Interviewer: The starting design is a nanobody against a DUF2249 domain-containing protein from Halobacteria.

Target: MHTRLATRQTSMYSIEGVFDRTDAPADRPRDHLDVRSMGPPNPLAKTLERLPELDDDVVLVQRNDRVPQFLLPKLDERGYAYESVEREDDVVTLIWRDA

Nanobody: EVQLVESGGGLVQPGGSLRLSCAASGRTLGLAPMAWYRQAPGKGRELVAGIASTGDTDYADSVKGRFTISRDNAKNTLYLQMNSLRPEDTAVYYCAAIQLRYRDGRPIISNGNKYWGQGTLVTVSS

Predicted complex (target, then binder):
């Protein structure tokens, strides 16, 4: 397998490519939540409902059609780390607890 | 590094108006997400209004229809227009911004890049 093929897969905005561009822990289990078809306030509410259900070592991978600006302060209040990365057709926000 | 300096606070009667300003210096914030928070005595800090990198705005329910967030990117300044002020709006108001980090030409928003101002006091009292 050529290194070029692995680079192309990463550059196609894969979830692995998102982790590579962030400080999120890539070696932890992941949970996925897609909120792109939800109207306000459901993306915020669903994300905040999901997070306490996860084990502390799980990274939540949220997909949204925009930066979830109004979620971020709530994550700060609750002690979560996060990074959001814009892709061509969505925004991925990685949410986790620091060890 | 980014410094945020709030101004425009003061004493105002109920029903009055104030306009808060937050001047950013150091680095250009560009389209960084920015927000106003407030903290009343003995209470936690709460989000009042935010403006996303896209320009989309949102507000706490308690201020919708009365407060307007805006920014002037040429002046690197965030504003909060506060109308129909009530005694419960009394608080120290803080400006916050997330400076964007770029990797591979893409902006990344993280809580490690968040900056706070020192606050400006708003008192609404007869």
């Amino acid at each position: 397998m050529h290194t070029r093929l692995a680079t192309r897969q990463t550059s196609m905005y894969s979830i692995e490519g998102v982790f590579d561009r962030t400080d999120a822990p890539a070696d932890r289990p992941r949970d996925h939540l897609d909120v792109r078809s939800m109207g306000p306030p459901n993306p915020l509410a669903k994300t905040l409902e999901r997070l306490p259900e996860l084990d502390d070592d799980v990274v939540l991978v949220q997909r949204n059609d925009r930066v979830p600006q109004f979620l971020l302060p709530k994550l700060d209040e609750r002690g979560y780390a996060y990074e959001s990365v814009e892709r061509e057709d969505d925004v991925v926000t990685l949410i986790w607890r620091d060890a | 590094e980014v410094q945020l300096v709030e101004s425009g606070g003061g004493l105002v009667q109920p029903g009055g108006s104030l306009r808060l300003s937050c001047a950013a210096s150091g680095r250009t914030l560009g389209l960084a997400p920015m927000a106003w928070y407030r903290q009343a005595p003995g209470k936690g800090r709460e989000l009042v209004a935010g403006i996303a990198s896209t320009g989309d705005t949102d507000y706490a329910d308690s201020v919708k229809g009365r407060f307007t967030i805006s920014r002037d990117n040429a002046k690197n300044t965030l504003y909060l227009q506060m109308n129909s002020l009530r005694p419960e709006d009394t608080a120290v108001y803080y400006c916050a911004a997330i400076q964007l980090r770029y990797r591979d030409g893409r902006p990344i928003i993280s809580n490690g890049n968040k900056y706070w101002g020192q606050g400006t006091l708003v008192t609404v009292s007869s």

How does it sit?

Designer: Its CDR3 loop runs along a target strand, with binder Ile109 pairing backbones with target Ser84. Binder Arg101, Asp104 and Lys114 form salt bridges to target Glu83, Arg21 and Asp76, respectively. CDR1, CDR2 and the framework rest against helical target residues Gln69, Phe70 and Pro73. Numbering is sequential along each chain, not by an antibody scheme. All structures and binding changes here are computed, not measured.

Interviewer: In CDR3, Asp104 pairs with target Arg21, while Asn111 touches target Tyr82 and hydrogen-bonds to the Tyr80 backbone. What would you expect p.Asp104Glu/p.Asn111Met to do to binding?

Designer: Probably weaken it greatly, as no reliable complex is predicted. Both side chains grow and one loses its polar amide, so either could spoil the fit.

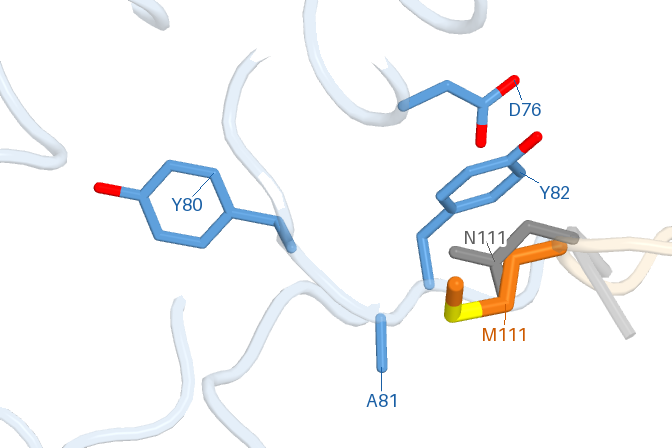
The p.Asn111Met substitution, old side chain gray and new orange, with target Asp76, Tyr80 and Tyr82 in blue. Here and below, any dashes link polar atoms that lie close in one sampled model; the text follows the consensus of the predictions, so the two can differ.

Interviewer: CDR2's Asp56 grazes target Arg66 and Phe70, and binder Asp104 has its salt bridge. Does the p.Asp56Thr/p.Asp104Lys mutant hold on more tightly?

Designer: Seemingly not; its predicted grip loosens sharply, leaving no dependable placement. Lysine would face target Arg21 with a like charge, a plausible cause, though it isn't tested alone.

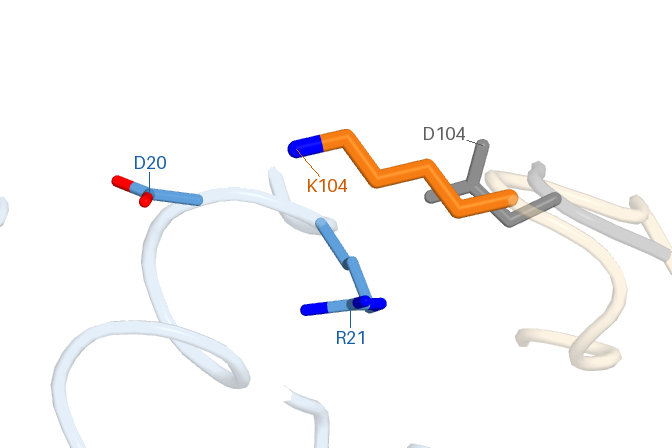
The p.Asp104Lys substitution with target Asp20 and Arg21.

Interviewer: Ser53 in CDR2 just brushes target Gln69. Tighter or looser binding after p.Ser53Lys?

Designer: Tighter, by prediction, so this becomes the parent sequence for what follows. The lysine has no consistent partner on the target, and the contacts don't explain the gain.

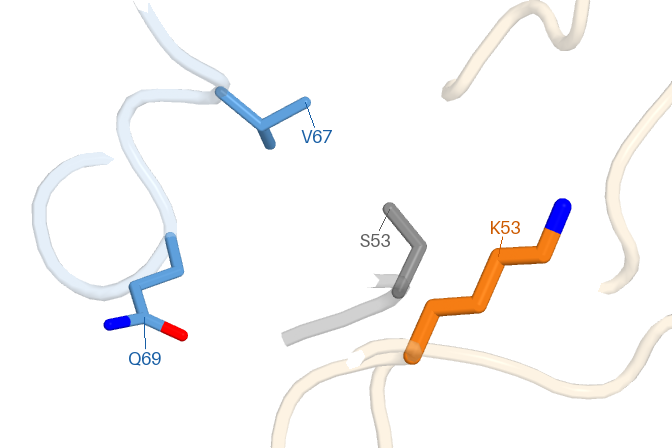
The p.Ser53Lys substitution with target Val67 and Gln69.

Interviewer: Binder Asp58 lies against target Phe70, Arg101 pairs with target Glu83, and Arg106 touches target Met12 and hydrogen-bonds to Tyr13. What's the verdict on p.Asp58Phe/p.Arg101Tyr/p.Arg106Lys?

Designer: Unfavorable: much weaker predicted binding, with no convincing arrangement of the chains. Losing the Arg101 salt bridge may matter, but the three effects can't be separated.

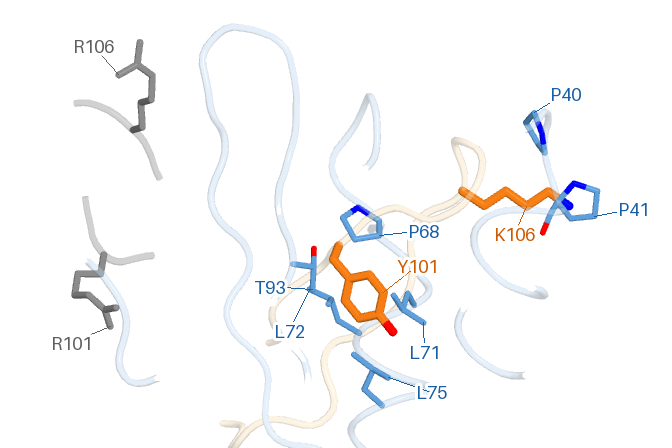
The p.Arg101Tyr/p.Arg106Lys substitutions, overlaid on the parent's pose, with target Pro68, Leu71, Leu72 and Leu75.

Interviewer: Binder Asp56 skims target Gln69 and Phe70, and Arg101 still pairs with target Glu83. Keep or toss p.Asp56Tyr/p.Arg101Asp?

Designer: Toss; modelled binding worsens greatly and the docking becomes uncertain. Aspartate would turn attraction to target Glu83 into repulsion, although the bulky tyrosine could contribute too.

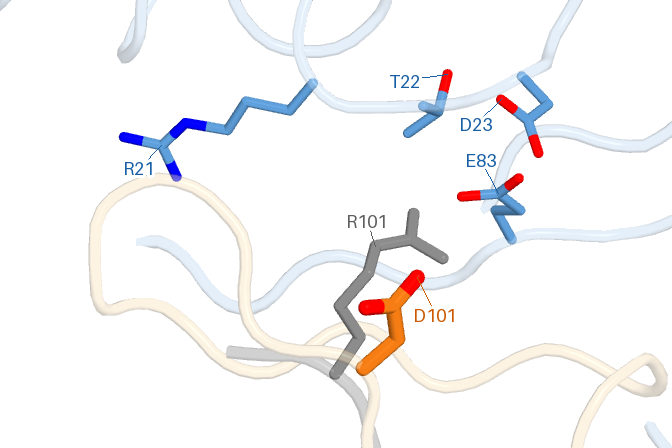
The p.Arg101Asp substitution with target Arg21, Asp23 and Glu83.

Interviewer: Binder Asn111 touches target Ala81 and bonds to the Tyr82 backbone, Lys114 pairs with target Asp76, and Asp56 skims the target helix. Would p.Asp56Ser/p.Asn111Asp/p.Lys114Arg help or hurt?

Designer: Hurt badly, in the prediction, which offers no trustworthy contacts. One possibility is that binder Asp111 puts negative charge too near target Asp76.

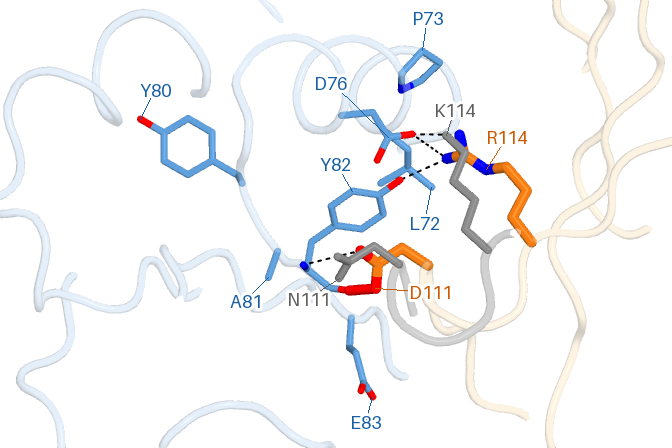
The p.Asn111Asp/p.Lys114Arg substitutions with target Asp76, Ala81 and Tyr82.

Interviewer: CDR2's Thr54 has no regular contact, while Asn111 sits against target Ala81 and Tyr82. What should p.Thr54Tyr/p.Asn111Tyr do to binding, if anything?

Designer: Probably weaken it severely; the computation finds no settled binding mode. An aromatic ring at binder position 111 may be too large where the backbones meet, though the other tyrosine can't be cleared of blame.

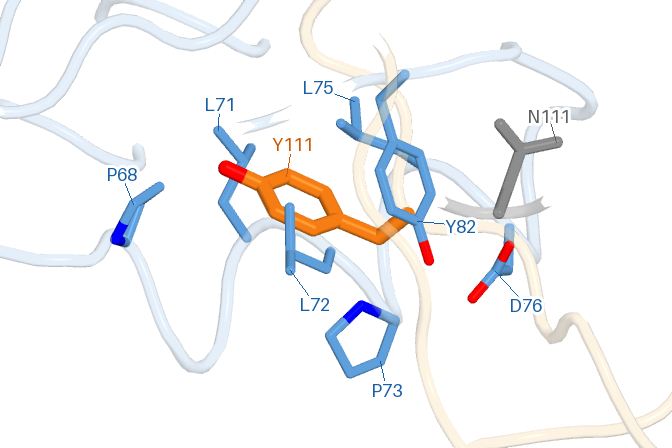
The p.Asn111Tyr substitution, overlaid on the parent's pose, with target Leu72, Asp76 and Tyr82.

Interviewer: Beside that same strand-bound Asn111, binder Gly112 makes no lasting contact. Does p.Asn111Ser/p.Gly112Arg hold the target more tightly?

Designer: Seemingly yes, as modelled, and both join the parent sequence. Ser111 preserves the hydrogen bonds to target Tyr82, while Arg112 reaches target Asp23 and forms a salt bridge with target Asp98. Binder Tyr37 gains a hydrogen bond to the target Pro73 backbone, though Pro107 loses contact with target Glu86. A compact residue beside a positive one plausibly suits this acidic surface.

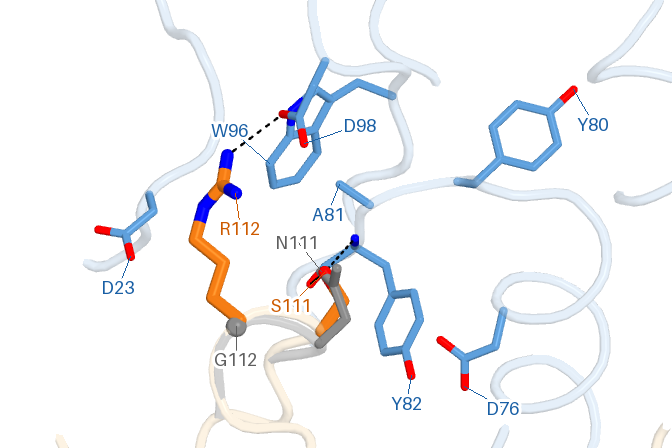
The p.Asn111Ser/p.Gly112Arg substitutions with target Asp23, Tyr82 and Asp98.

Interviewer: CDR1's Pro33 now only grazes target Gln69 and Leu72, binder Thr54 remains free, and CDR3's Ile98 meets target Tyr82. Tighter or looser after p.Pro33Leu/p.Thr54Asp/p.Ile98Tyr?

Designer: Predicted tighter, and all three carry forward. Leu33 covers target Phe70 and Pro73, Tyr98 lies against target Pro73 and hydrogen-bonds to Asp76, and Asp54 just brushes target Gln69. Among other shifts, binder Pro107 gains a backbone bond to target Glu86, while Ala52 leaves target Gln69. Fuller coverage of the helix is a likely benefit.

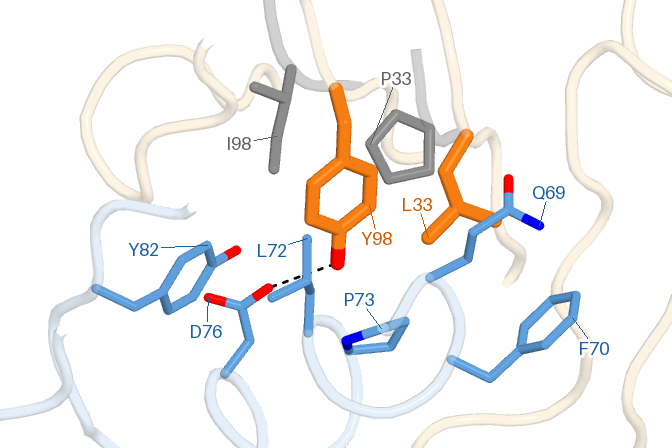
The p.Pro33Leu/p.Ile98Tyr substitutions with target Phe70, Pro73 and Asp76.

Interviewer: Asp58 in CDR2 rests on target Phe70. What's the binding verdict on p.Asp58Met?

Designer: Indifferent: no real predicted change, so the parent sequence stays. Methionine meets the same ring, and binder Arg103 picks up target Met12. A greasier side chain apparently adds little here.

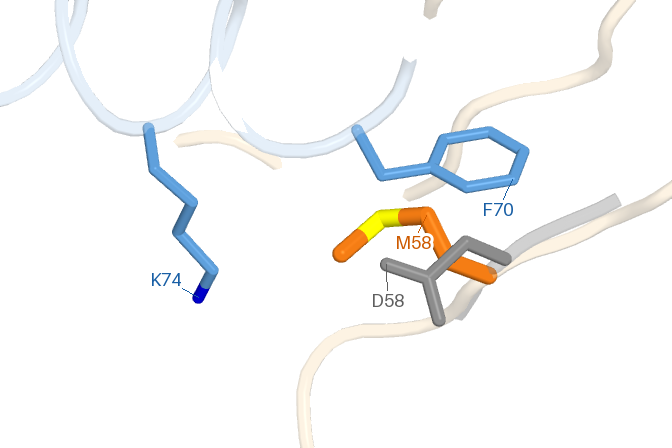
The p.Asp58Met substitution with target Phe70 and Lys74.

Interviewer: Binder Arg106 now touches target Met12 and Arg87 and pairs with Glu88, while binder Lys114 pairs with target Asp76. Keep or toss p.Arg106Tyr/p.Lys114Val?

Designer: Keep both; computed binding improves despite the lost salt bridges. Tyr106 lies against target Met12 and Arg87, Val114 scarcely reaches target Asp76 and Tyr82, and binder Tyr98 adds target Leu72. Exposed ion pairs often contribute little because water competes for them, so improved packing may outweigh their loss.

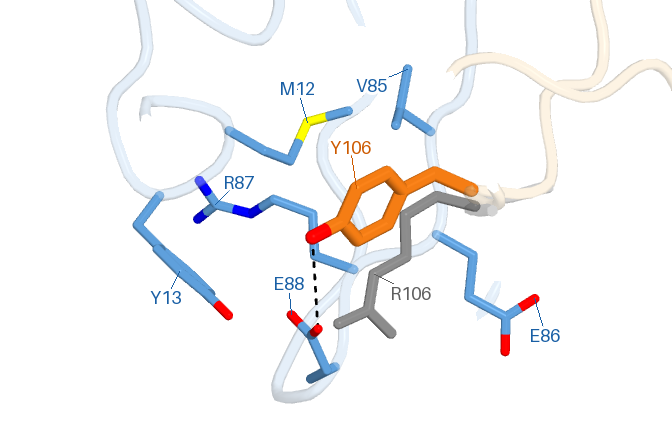
The p.Arg106Tyr substitution with target Met12, Arg87 and Glu88.

Interviewer: In CDR3, Arg103 hydrogen-bonds to the target Arg21 backbone, and Ile108 contacts target Val85. Would p.Arg103Ile/p.Ile108His help or hurt?

Designer: Neither, really, in the prediction, so they aren't adopted. Ile103 loses that bond but touches target Met12 and Arg21. His108 retains target Val85 and hydrogen-bonds to Glu83, and binder Asp58 gains a salt bridge to target Lys74. Gains and losses may cancel.

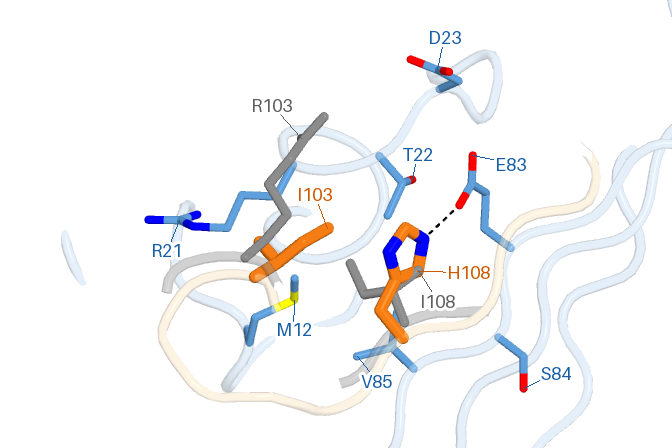
The p.Arg103Ile/p.Ile108His substitutions with target Met12, Arg21, Glu83 and Val85.

Interviewer: Binder Tyr98 spans target Leu72, Pro73 and Asp76, and Ser111 bonds to the target Tyr82 backbone. What do you expect from p.Tyr98Ile/p.Ser111Thr?

Designer: Much weaker binding is expected. Ile98 only skims target Leu72, and Thr111 keeps the backbone pairing but loses the additional hydrogen bond. Either loss could be responsible, and a new contact from binder Leu33 to target Gln69 doesn't compensate.

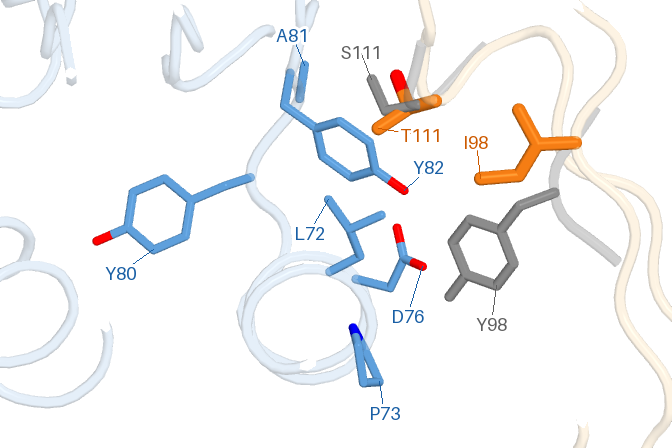
The p.Tyr98Ile/p.Ser111Thr substitutions with target Leu72, Pro73, Asp76 and Tyr82.

Interviewer: Binder Ile108 touches target Val85, while Ile109 and Ser111 pair backbones with target Ser84 and Tyr82. Does p.Ile108Ala/p.Ile109Pro/p.Ser111Glu hold on more tightly?

Designer: Seemingly not; its modelled grip loosens drastically, and no credible complex emerges. Proline lacks the backbone amide hydrogen used in strand pairing, making it a suspect. Alanine's smaller surface and glutamate's charge could also hurt.

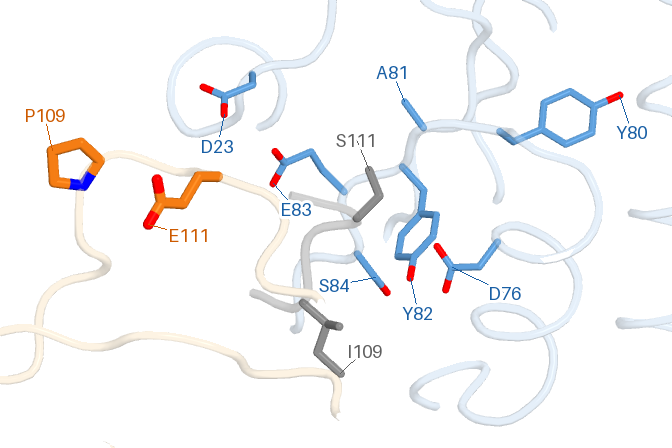
The p.Ile109Pro/p.Ser111Glu substitutions, overlaid on the parent's pose, with target Tyr82, Glu83 and Ser84.

Interviewer: CDR2's Thr57 grazes target Phe70, Tyr98 covers the target helix and bonds to its Asp76, and Ile108 meets target Val85. Tighter or looser after p.Thr57Ser/p.Tyr98Met/p.Ile108Gln?

Designer: Neither, really, as computed; the parent sequence stands. Ser57 still grazes the ring, and Met98 retains target Leu72 and Pro73 without the hydrogen bond. Gln108 keeps target Val85 and adds bonds to target Glu83 and the Arg21 backbone. Reaching the helix may matter more than tyrosine's hydroxyl, unless glutamine masks a loss.

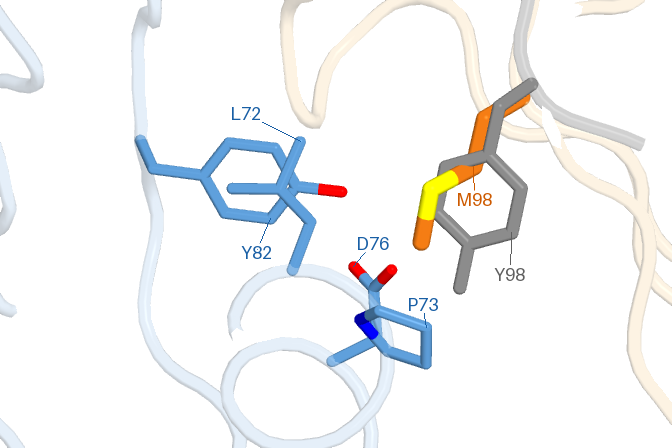
The p.Tyr98Met substitution with target Leu72, Pro73 and Asp76.

Interviewer: Binder Ser111 nestles against target Ala81 and Tyr82, bonding to the latter's backbone. What's the verdict on p.Ser111Asp?

Designer: Unfavorable: weaker predicted binding, so serine stays. The same contacts persist and don't explain the drop. Since similarly sized asparagine is tolerated here, I suspect the charge, perhaps through repulsion from target Asp76.

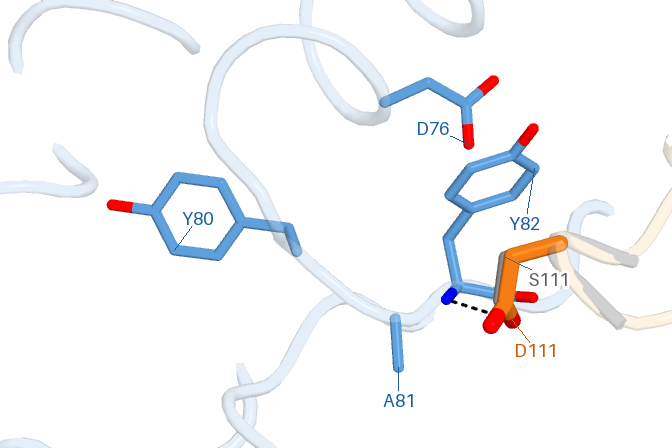
The p.Ser111Asp substitution with target Asp76, Ala81 and Tyr82.

Interviewer: Which design comes out best overall?

Designer: The one carrying p.Pro33Leu/p.Ser53Lys/p.Thr54Asp/p.Ile98Tyr/p.Arg106Tyr/p.Asn111Ser/p.Gly112Arg/p.Lys114Val. Its interface is confidently modelled, and its predicted binding is far better than the starting design's.

Its sequence is: EVQLVESGGGLVQPGGSLRLSCAASGRTLGLALMAWYRQAPGKGRELVAGIAKDGDTDYADSVKGRFTISRDNAKNTLYLQMNSLRPEDTAVYYCAAYQLRYRDGYPIISSRNVYWGQGTLVTVSS

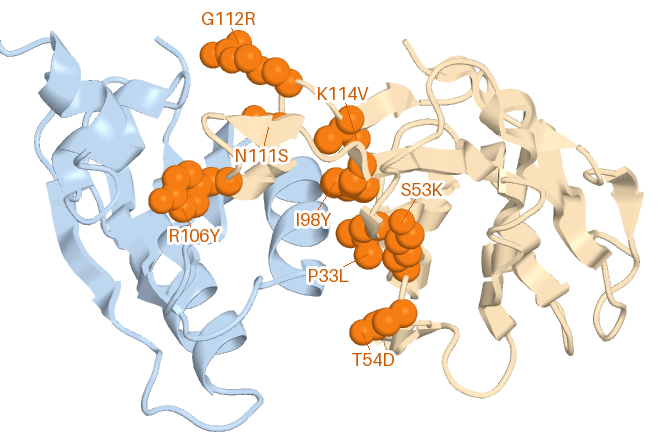
The whole final complex, target pale blue and binder pale orange, with side chains that differ from the start as orange spheres.

Interviewer: What does this target want from a binder?

Designer: The predictions favor a CDR3 that pairs with the target strand, joining the backbones of binder positions 107, 109 and 111 to target Glu86, Ser84 and Tyr82. Position 111 does best small, polar and uncharged, as serine. Around that core they favor complementary charges, with binder Arg101, Asp104 and Arg112 facing target Glu83, Arg21 and Asp23.

They also favor hydrophobic cover around target Pro73, from binder Leu33, Tyr37, Leu47 and tyrosine or methionine at 98, along with binder Tyr106 against target Met12 and Arg87. Binder positions 58, 103 and 108 look more tolerant.

They argue against proline in the paired strand, bulky, branched or acidic residues at 111, and charge reversals at 101 or 104. Most of these lessons are inferred from combined substitutions; among the warnings, only aspartate at 111 is tested alone.